# Side-chain requirements for a minibinder against a LysR family regulator

A site that mixes nonpolar side chains with acidic ones and exposed backbone poses a double problem: a binder must shield the greasy surface from water while leaving the polar groups with partners. Such a site was examined on a LysR family transcriptional regulator from Eggerthella lenta, using an 88-residue minibinder. All structures and binding outcomes described here were computed, not measured.

Target sequence: MLDFRVETFLTVCRTMNYTRAAEELNITQPAVSQHIAHLERDYGVPLFAYRNKKLQLTDAGALLRDALST

Starting binder: SNQEKKNLKRFIKLILKHIIDLIIERGIDAPELIKLLKEMADVVETDPKKSVKIAKKIKKNLEENGDKSKIGKIIKKVIKFFRSVAAQ

Co-folded model of the target and the binder:
Amino acid sequence: MLDFRVETFLTVCRTMNYTRAAEELNITQPAVSQHIAHLERDYGVPLFAYRNKKLQLTDAGALLRDALST
Amino acid sequence: SNQEKKNLKRFIKLILKHIIDLIIERGIDAPELIKLLKEMADVVETDPKKSVKIAKKIKKNLEENGDKSKIGKIIKKVIKFFRSVAAQ
Repeated sequence: MLDFRVETFLTVCRTMNYTRAAEELNITQPAVSQHIAHLERDYGVPLFAYRNKKLQLTDAGALLRDALST
Repeated sequence: SNQEKKNLKRFIKLILKHIIDLIIERGIDAPELIKLLKEMADVVETDPKKSVKIAKKIKKNLEENGDKSKIGKIIKKVIKFFRSVAAQ
């Protein structure tokens, strides 16, 4: 499945930072956040979470990353 | 929670469907694996005993048919994830 939100998701997976992903994609940080929220709604699960103030993939997020990167 | 479990089972279904599409798109000749993945996707939300049974058959199929491929590794991760959800 190819869609611009998937590109955003995979970029955040690499940067682990919404602001840095926004810079790479040449879009705003609220737009990155909106793309991720849309995917989380579509899949019904969180894909990222903060742990100790650091952004991390959830177990579901890691599965989705792996499935989409193959 | 029960709602969290329902959401995770729906997610597993969607990932299984994506993997089936990927196997077909790549032209991989794995008809039994595709059949098992489709069966699991059909029941993962509604029939936990049947889901566990199918998951065991998928794992056995992967062990027999080369579980070192990237797609095989992803399927094993999905099965492991399913087991963690089912154990809750």

On binder helix 1, Phe11 lay against target Tyr43, Val45, Ala60, Leu63 and Leu64, with Leu14 and Ile15 alongside. The binder's Arg10, His18 and Arg26 hydrogen-bonded to the backbone of target Asp42, Ala67 and Thr70, respectively. Binder helix 4 ran along the target from Asp59 to Thr70.

Each trial applied several swaps to the reference, meaning the best binder so far. Because swaps came in groups, their individual effects could only be inferred.

## The nonpolar patch and its acidic neighbours

Trial 1 combined Leu14Asn, Lys77Phe and Phe81Arg. One would expect this variant to bind far more weakly than the reference. It could not be placed reliably on the target. Leu14 had covered target Tyr43, Lys77 had paired with target Asp66, and Phe81 had rested on target Asp59, Ala60 and Leu63. Making two nonpolar contacts polar while removing a salt bridge probably cost too much.

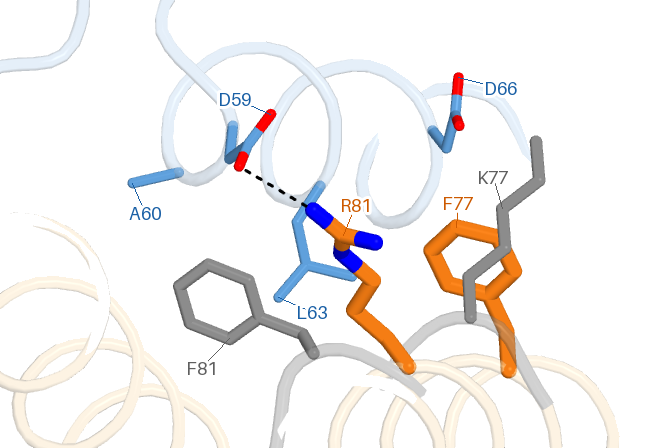
Phe81Arg and Lys77Phe near target Asp59, Ala60, Leu63 and Asp66, with old side chains gray, new ones orange and target residues blue. Only one of the repeated predictions is pictured each time, with dashes for its possible hydrogen bonds; the text goes by what most predictions agree on, which may be fewer bonds.

Trial 2 made Arg10Gln, Arg26Gln and Lys77Arg: predicted binding deteriorated sharply. Arg77 kept the salt bridge to target Asp66, though close to the like charge of target Arg65. The shorter glutamines lost the backbone hydrogen bonds to target Asp42 and Thr70, a plausible cause that new packing of binder Ile71 on Thr70 apparently did not offset.

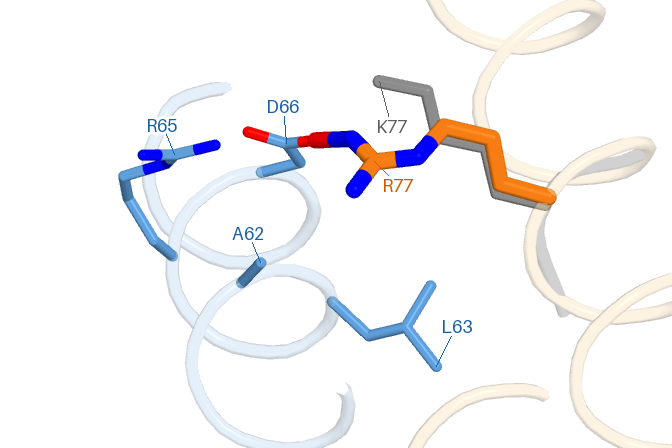
Lys77Arg beside target Ala62, Leu63, Arg65 and Asp66.

In trial 3, the Leu14Phe, Ile15Phe and Phe81Leu variant was predicted to bind much less tightly than the reference. Position 14 left target Tyr43, position 15 shifted from target Leu64 to Leu63 and Ala67, and Leu81 missed target Ala60. Binder His18 and Leu22 also lost their contacts, suggesting that the bulkier rings had displaced helix 1.

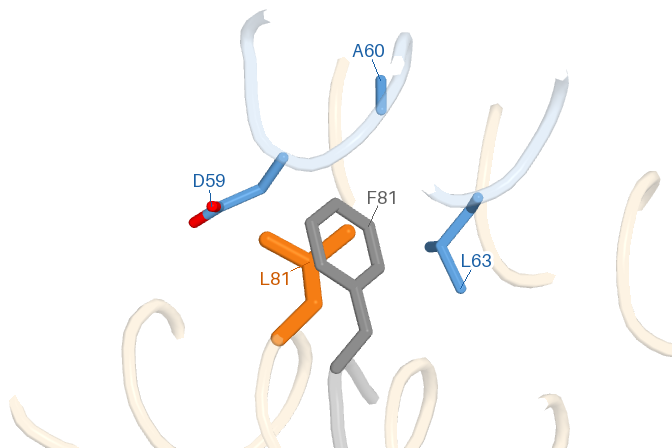
Phe81Leu beside target Asp59, Ala60 and Leu63.

## Helix 1 and the target loop

Compared with the reference, the trial 4 binder carrying Asn7Tyr, Phe11Thr and Phe81Tyr showed a large loss of predicted affinity. No dependable complex emerged. Asn7 had only grazed target Tyr43, Gly44 and Val45, and Tyr81 retained a ring. The likeliest cause was therefore threonine's inability to span the patch that Phe11 had covered.

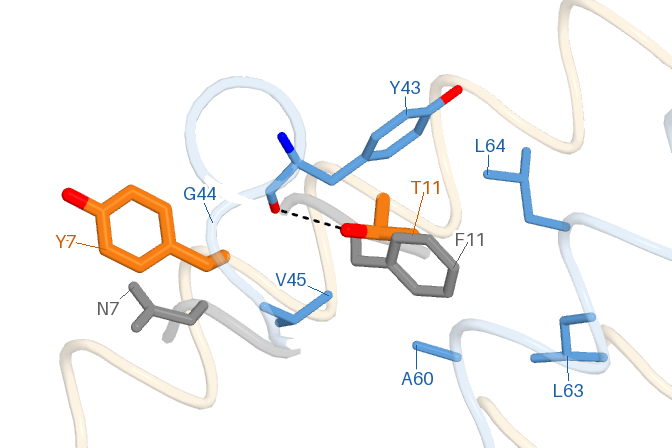
Phe11Thr and Asn7Tyr with target Tyr43, Gly44, Val45, Ala60, Leu63 and Leu64.

In trial 5, Asn7Met, Leu8Phe and Phe81Leu made the design a much poorer predicted binder. Met7 gained packing against target Gly44, while Phe8, like leucine, only brushed target Val45. Leu81 kept target Asp59 but lost Ala60 and Leu63, and binder Phe11 also slipped off Leu63. Uncovering that nonpolar surface may have outweighed the gain at the loop.

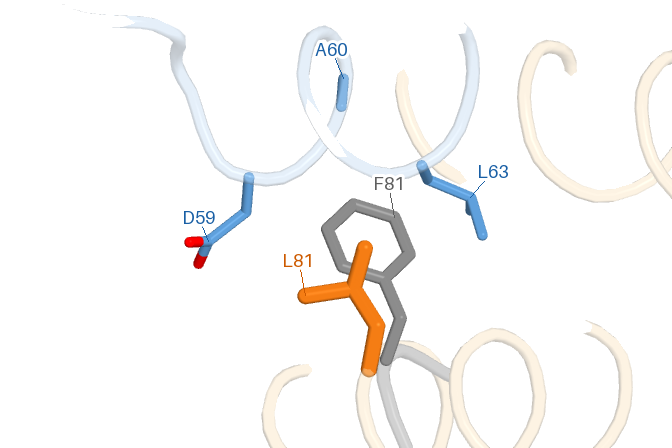
Phe81Leu with target Asp59, Ala60 and Leu63.

Trial 6 introduced Leu8Phe, Arg10Ala and Arg26Lys, and much weaker binding was expected than for the reference. The variant's position on the target was uncertain. Alanine could not reproduce Arg10's hydrogen bond to target Asp42, and lysine, despite its charge, may have replaced arginine poorly at the backbone of target Thr70.

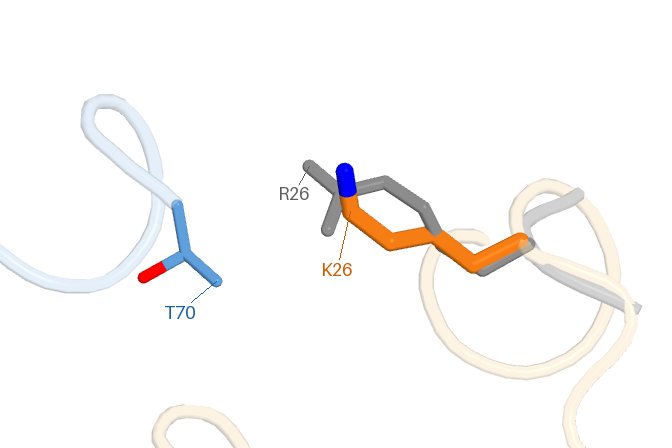
Arg26Lys near target Thr70, with the variant superimposed on the earlier design's pose.

Trial 7 combined Leu8Val, Leu14Tyr, Leu22Thr and Lys70Phe. One would expect far weaker binding than with the reference. Position 8 still skimmed target Val45, and position 14 still met target Tyr43. Binder Thr22 largely withdrew from target Thr70 as binder Phe70 settled against it. These modest changes did not explain so large a drop.

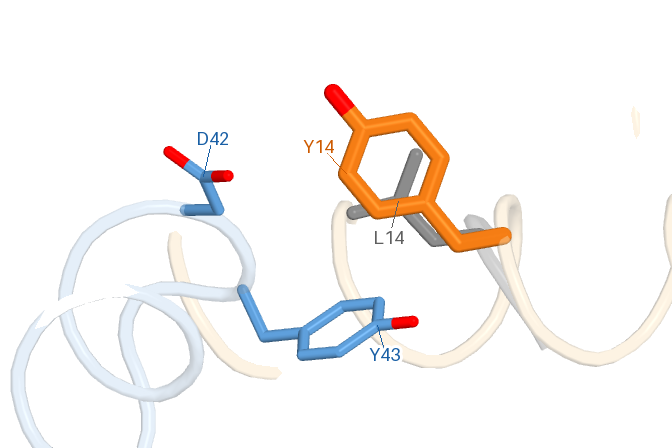
Leu14Tyr beside target Asp42 and Tyr43.

## The target helix from Asp59 to Thr70

Trial 8 made Leu8Thr, Ile15Asn and Val78Ala: computed binding fell steeply, and no trustworthy arrangement was found. Leu8 had been peripheral, whereas Ile15 and Val78 had touched target Leu64 and Leu63, respectively. Asparagine at position 15 was a likely liability, since a leucine side chain offers an amide no hydrogen-bond partner.

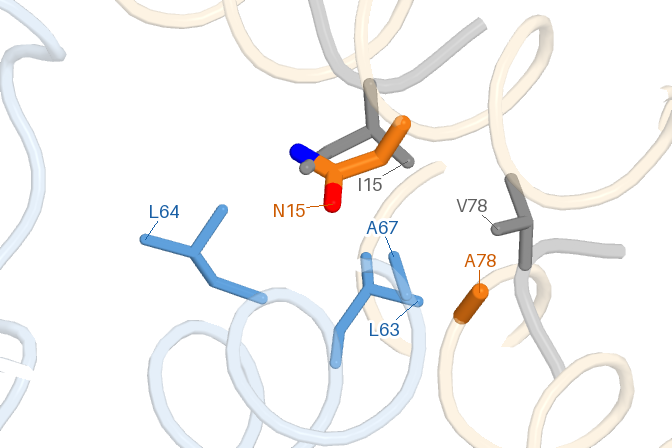
Ile15Asn and Val78Ala near target Leu63, Leu64 and Ala67.

In trial 9, the Asn2Pro, Leu8Gln, Ile74Val and Phe81Tyr variant was predicted to bind more tightly, and it became the reference. Pro2 stayed clear of the target, and Gln8 remained marginal. The smaller Val74 kept target Asp66 and Ala67 but released Thr70, which binder Ile71 now contacted. Tyr81 preserved ring packing on target Asp59, Ala60 and Leu63. Helix 4 may have seated better, although no single swap could be credited.

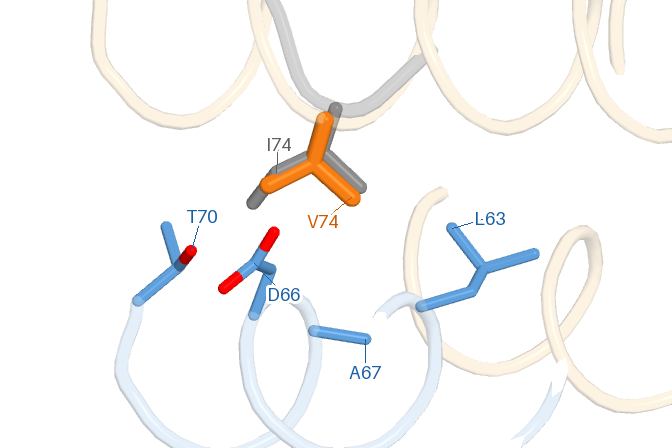
Ile74Val beside target Leu63, Asp66, Ala67 and Thr70.

## The surface between target Tyr43 and Leu64

Against this new reference, the trial 10 binder carrying Phe11Met, Ile15Leu, Lys77Arg and Tyr81Phe showed a large loss of modelled affinity. No reliable binding geometry was obtained. The swaps at 77 and 81 conserved charge and aromaticity. Phe11 and Ile15 had both met target Leu64, and their replacements were also nonpolar, so side-chain shape probably mattered there.

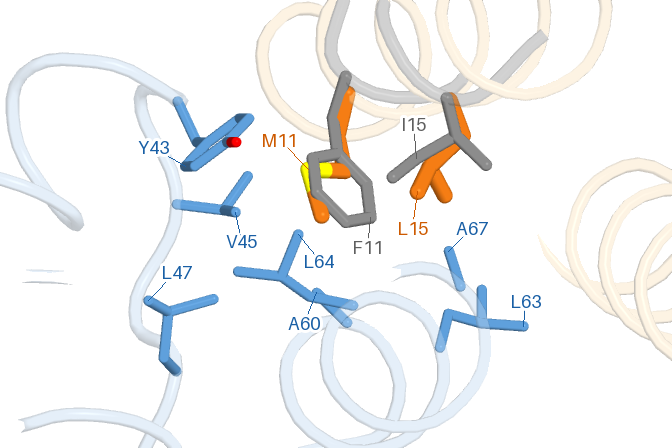
Phe11Met and Ile15Leu with target Tyr43, Val45, Ala60, Leu63, Leu64 and Ala67.

In trial 11, Phe11Thr, Leu14Met and Ile15Leu produced a far poorer predicted binder than the reference, with no well-defined placement. The original trio had formed a continuous nonpolar face over target Tyr43, Val45, Ala60, Leu64 and Ala67. Removing its ring and reshaping both neighbours presumably spoiled the fit.

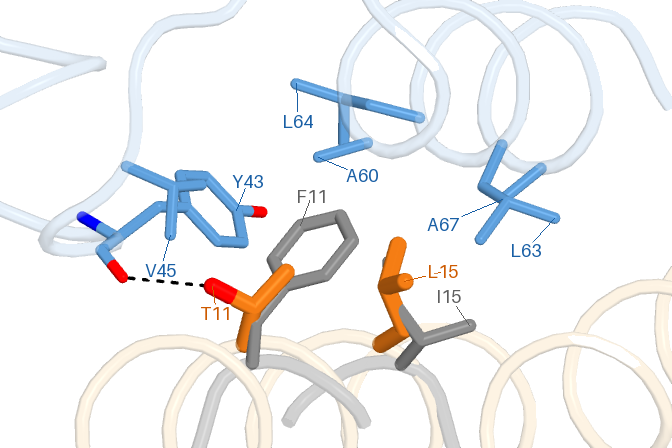
Phe11Thr and Ile15Leu with target Tyr43, Val45, Ala60, Leu63, Leu64 and Ala67.

Trial 12 introduced Phe11Ile, Arg26Gln, Ile71Thr and Val74Leu, and much weaker binding was expected. Ile11 reached only target Tyr43, giving up Val45, Ala60 and Leu64. Gln26 lost the backbone hydrogen bond to target Thr70 and, like binder Thr71, scarcely reached that residue. Leu74 kept valine's partners, so the damage seemed to lie at the nonpolar patch and around target Thr70.

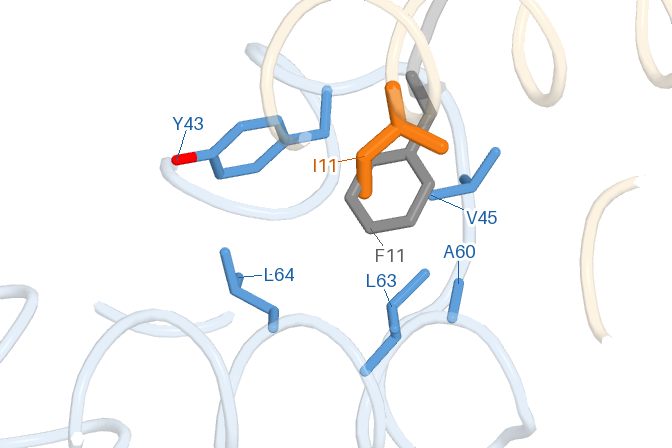
Phe11Ile beside target Tyr43, Val45, Ala60, Leu63 and Leu64.

Trial 13 combined Phe11Tyr, Leu14Gln and Lys77Tyr. One would expect this variant to bind much more weakly than the reference. Its contacts could not be assigned with confidence. The swaps brought a hydroxyl and an amide to the face covering target Tyr43 and removed the charge paired with target Asp66, any of which could have contributed.

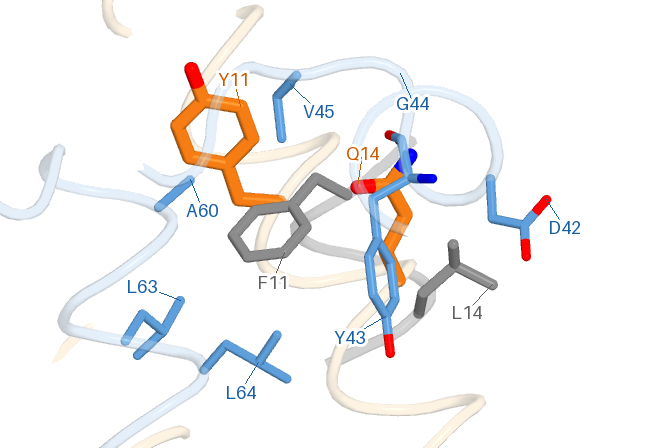
Phe11Tyr and Leu14Gln near target Asp42, Tyr43, Val45, Ala60 and Leu64.

## Target Leu63, Thr70 and their surroundings

Trial 14 made Arg10Lys, Leu22Phe and Tyr81Ile: predicted binding deteriorated greatly, and no convincing complex formed. Arg10 had only a glancing contact in this reference. More plausible causes were crowding of target Thr70 by Phe22 and loss of the flat ring over target Asp59, Ala60 and Leu63.

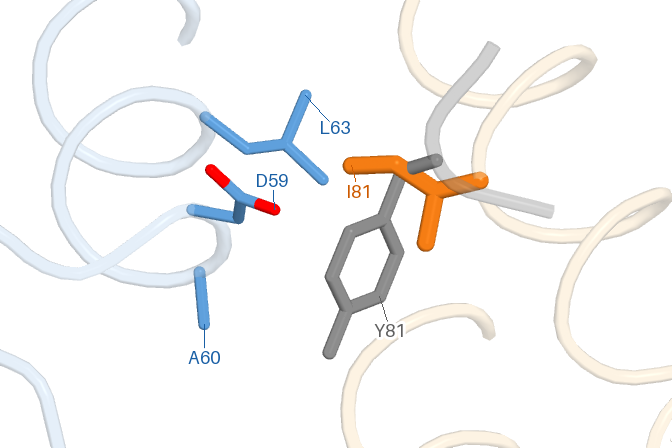
Tyr81Ile beside target Asp59, Ala60 and Leu63.

In trial 15, the Arg10Gln, Lys77Ala and Val78Ala variant was predicted to bind about as well as the reference, which was retained. Gln10 made no lasting contact, Ala77 gave up the salt bridge to target Asp66, and Ala78 still reached target Leu63. Neither Arg10 nor that salt bridge appeared essential in this background.

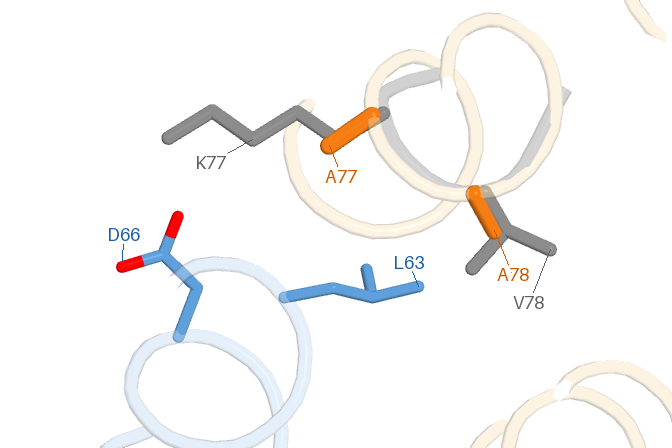
Lys77Ala and Val78Ala near target Leu63 and Asp66.

Compared with the reference, the trial 16 binder carrying Arg10Met, Leu14Ala, Leu22Arg and Lys70Arg showed essentially no change in predicted affinity and was not adopted. Binder positions 10 and 70 stayed peripheral, and even alanine at 14 contacted target Tyr43. Arg22 kept the packing on target Thr70 and added a hydrogen bond to its backbone, perhaps compensating for the smaller side chain at 14.

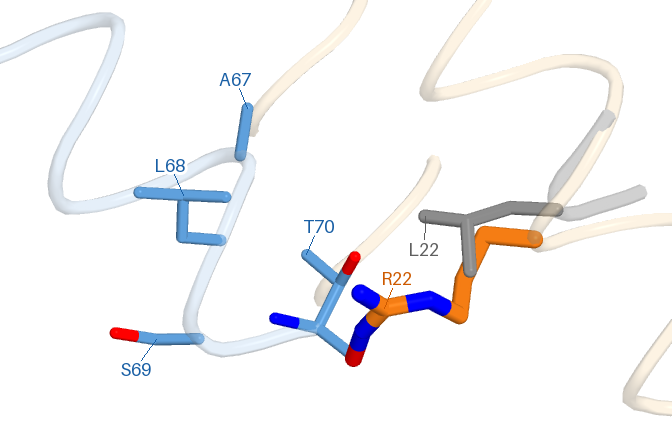
Leu22Arg beside target Ala67, Leu68, Ser69 and Thr70.

In trial 17, Ile15Tyr, Leu22Arg, Arg26Ala and Lys70Met made the design a much poorer binder in the model. Arg22 again bonded to the backbone of target Thr70, but binder Ala26, Met70 and Ile71 supplied no packing there. Tyr15 left target Leu64 and hydrogen-bonded to the backbone of target Leu63, while binder Phe11 also lost Leu64. The new hydrogen bonds apparently could not repay the lost packing.

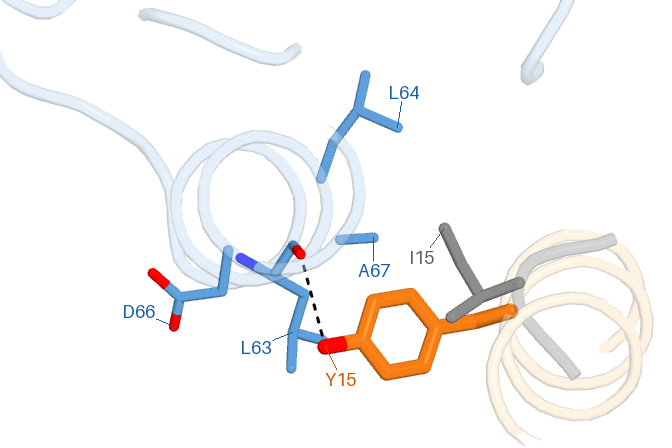
Ile15Tyr with target Leu63, Leu64, Asp66 and Ala67.

Trial 18 introduced Lys6Ala, Val78Ala and Ser84Lys. Stronger binding was expected, and this variant became the reference. Position 6 remained outside the interface, whereas Lys84 formed a salt bridge with target Asp59 where serine had made no stable contact. Ala78 kept target Leu63, which binder Ile15 and Lys77 now also touched. The added charge pair and a closer approach over the small alanine were both plausible contributors, although Val78Ala had brought no net gain with its trial 15 partners.

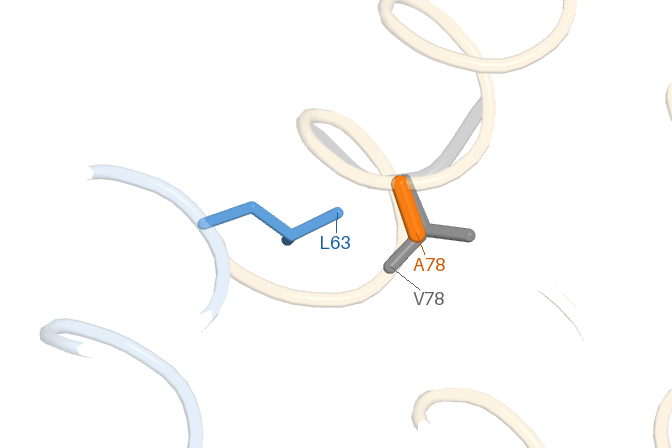
Val78Ala beside target Leu63.

Trial 19 combined Phe11Tyr, Arg26Met, Ile71Val and Lys77Leu. One would expect far weaker binding than with the updated reference. The variant had no credible docked position. Tyr11 added a hydroxyl at the nonpolar patch, Met26 could not donate the hydrogen bond to target Thr70, Val71 shortened another contact there, and Leu77 could not pair with target Asp66. Earlier trials pointed mainly to positions 11 and 26.

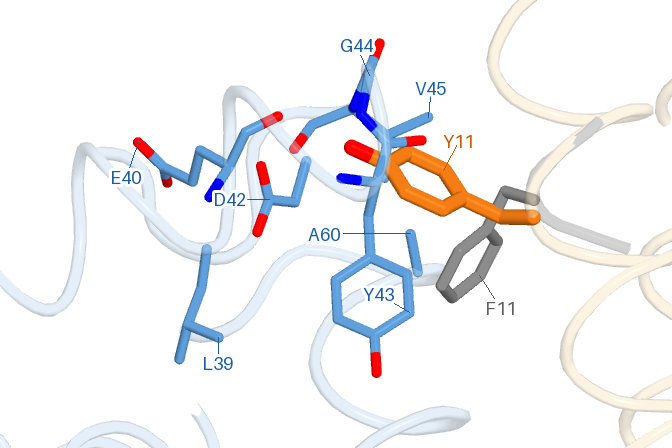
Phe11Tyr near target Tyr43, Gly44, Val45 and Ala60, with the variant superimposed on the earlier design's pose.

## The whole interface

The best design came from trial 18 and was predicted to bind better than the start. It carried Asn2Pro, Leu8Gln, Ile74Val and Phe81Tyr from trial 9, together with Lys6Ala, Val78Ala and Ser84Lys, and its interface was modelled with confidence.

Final binder: SPQEKANQKRFIKLILKHIIDLIIERGIDAPELIKLLKEMADVVETDPKKSVKIAKKIKKNLEENGDKSKIGKVIKKAIKYFRKVAAQ

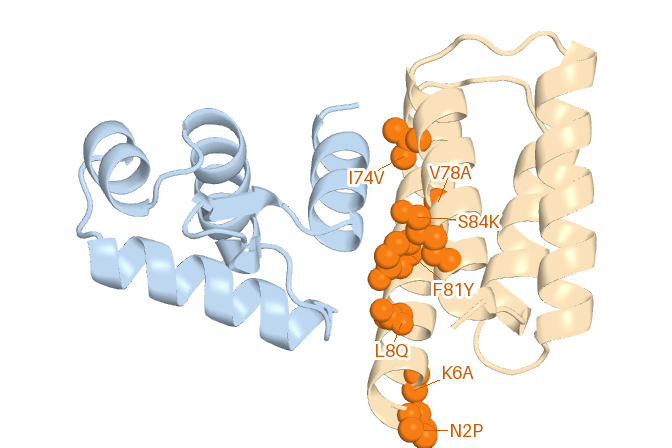
The final complex, with the target pale blue, the binder pale orange and side chains that differ from the start as orange spheres.

On binder helix 1, the predictions favored phenylalanine at 11 and isoleucine at 15 over the target's nonpolar patch, and arginine at 26 for the backbone of target Thr70. Every variant that altered one of these fared far worse, even with conservative replacements, though always alongside other swaps. Binder His18 hydrogen-bonded to the backbone of target Ala67 but was never varied.

On helix 4, they favored an aromatic ring at 81, compact nonpolar residues at 74 and 78, isoleucine at 71 against target Thr70, and lysine at 84 opposite target Asp59. Binder positions 10, 14, 22 and 77 tolerated change in some combinations. The predictions argued against polar or reshaped side chains at 11 and 15, aliphatic or charged residues at 81, and giving up nonpolar packing to gain a hydrogen bond.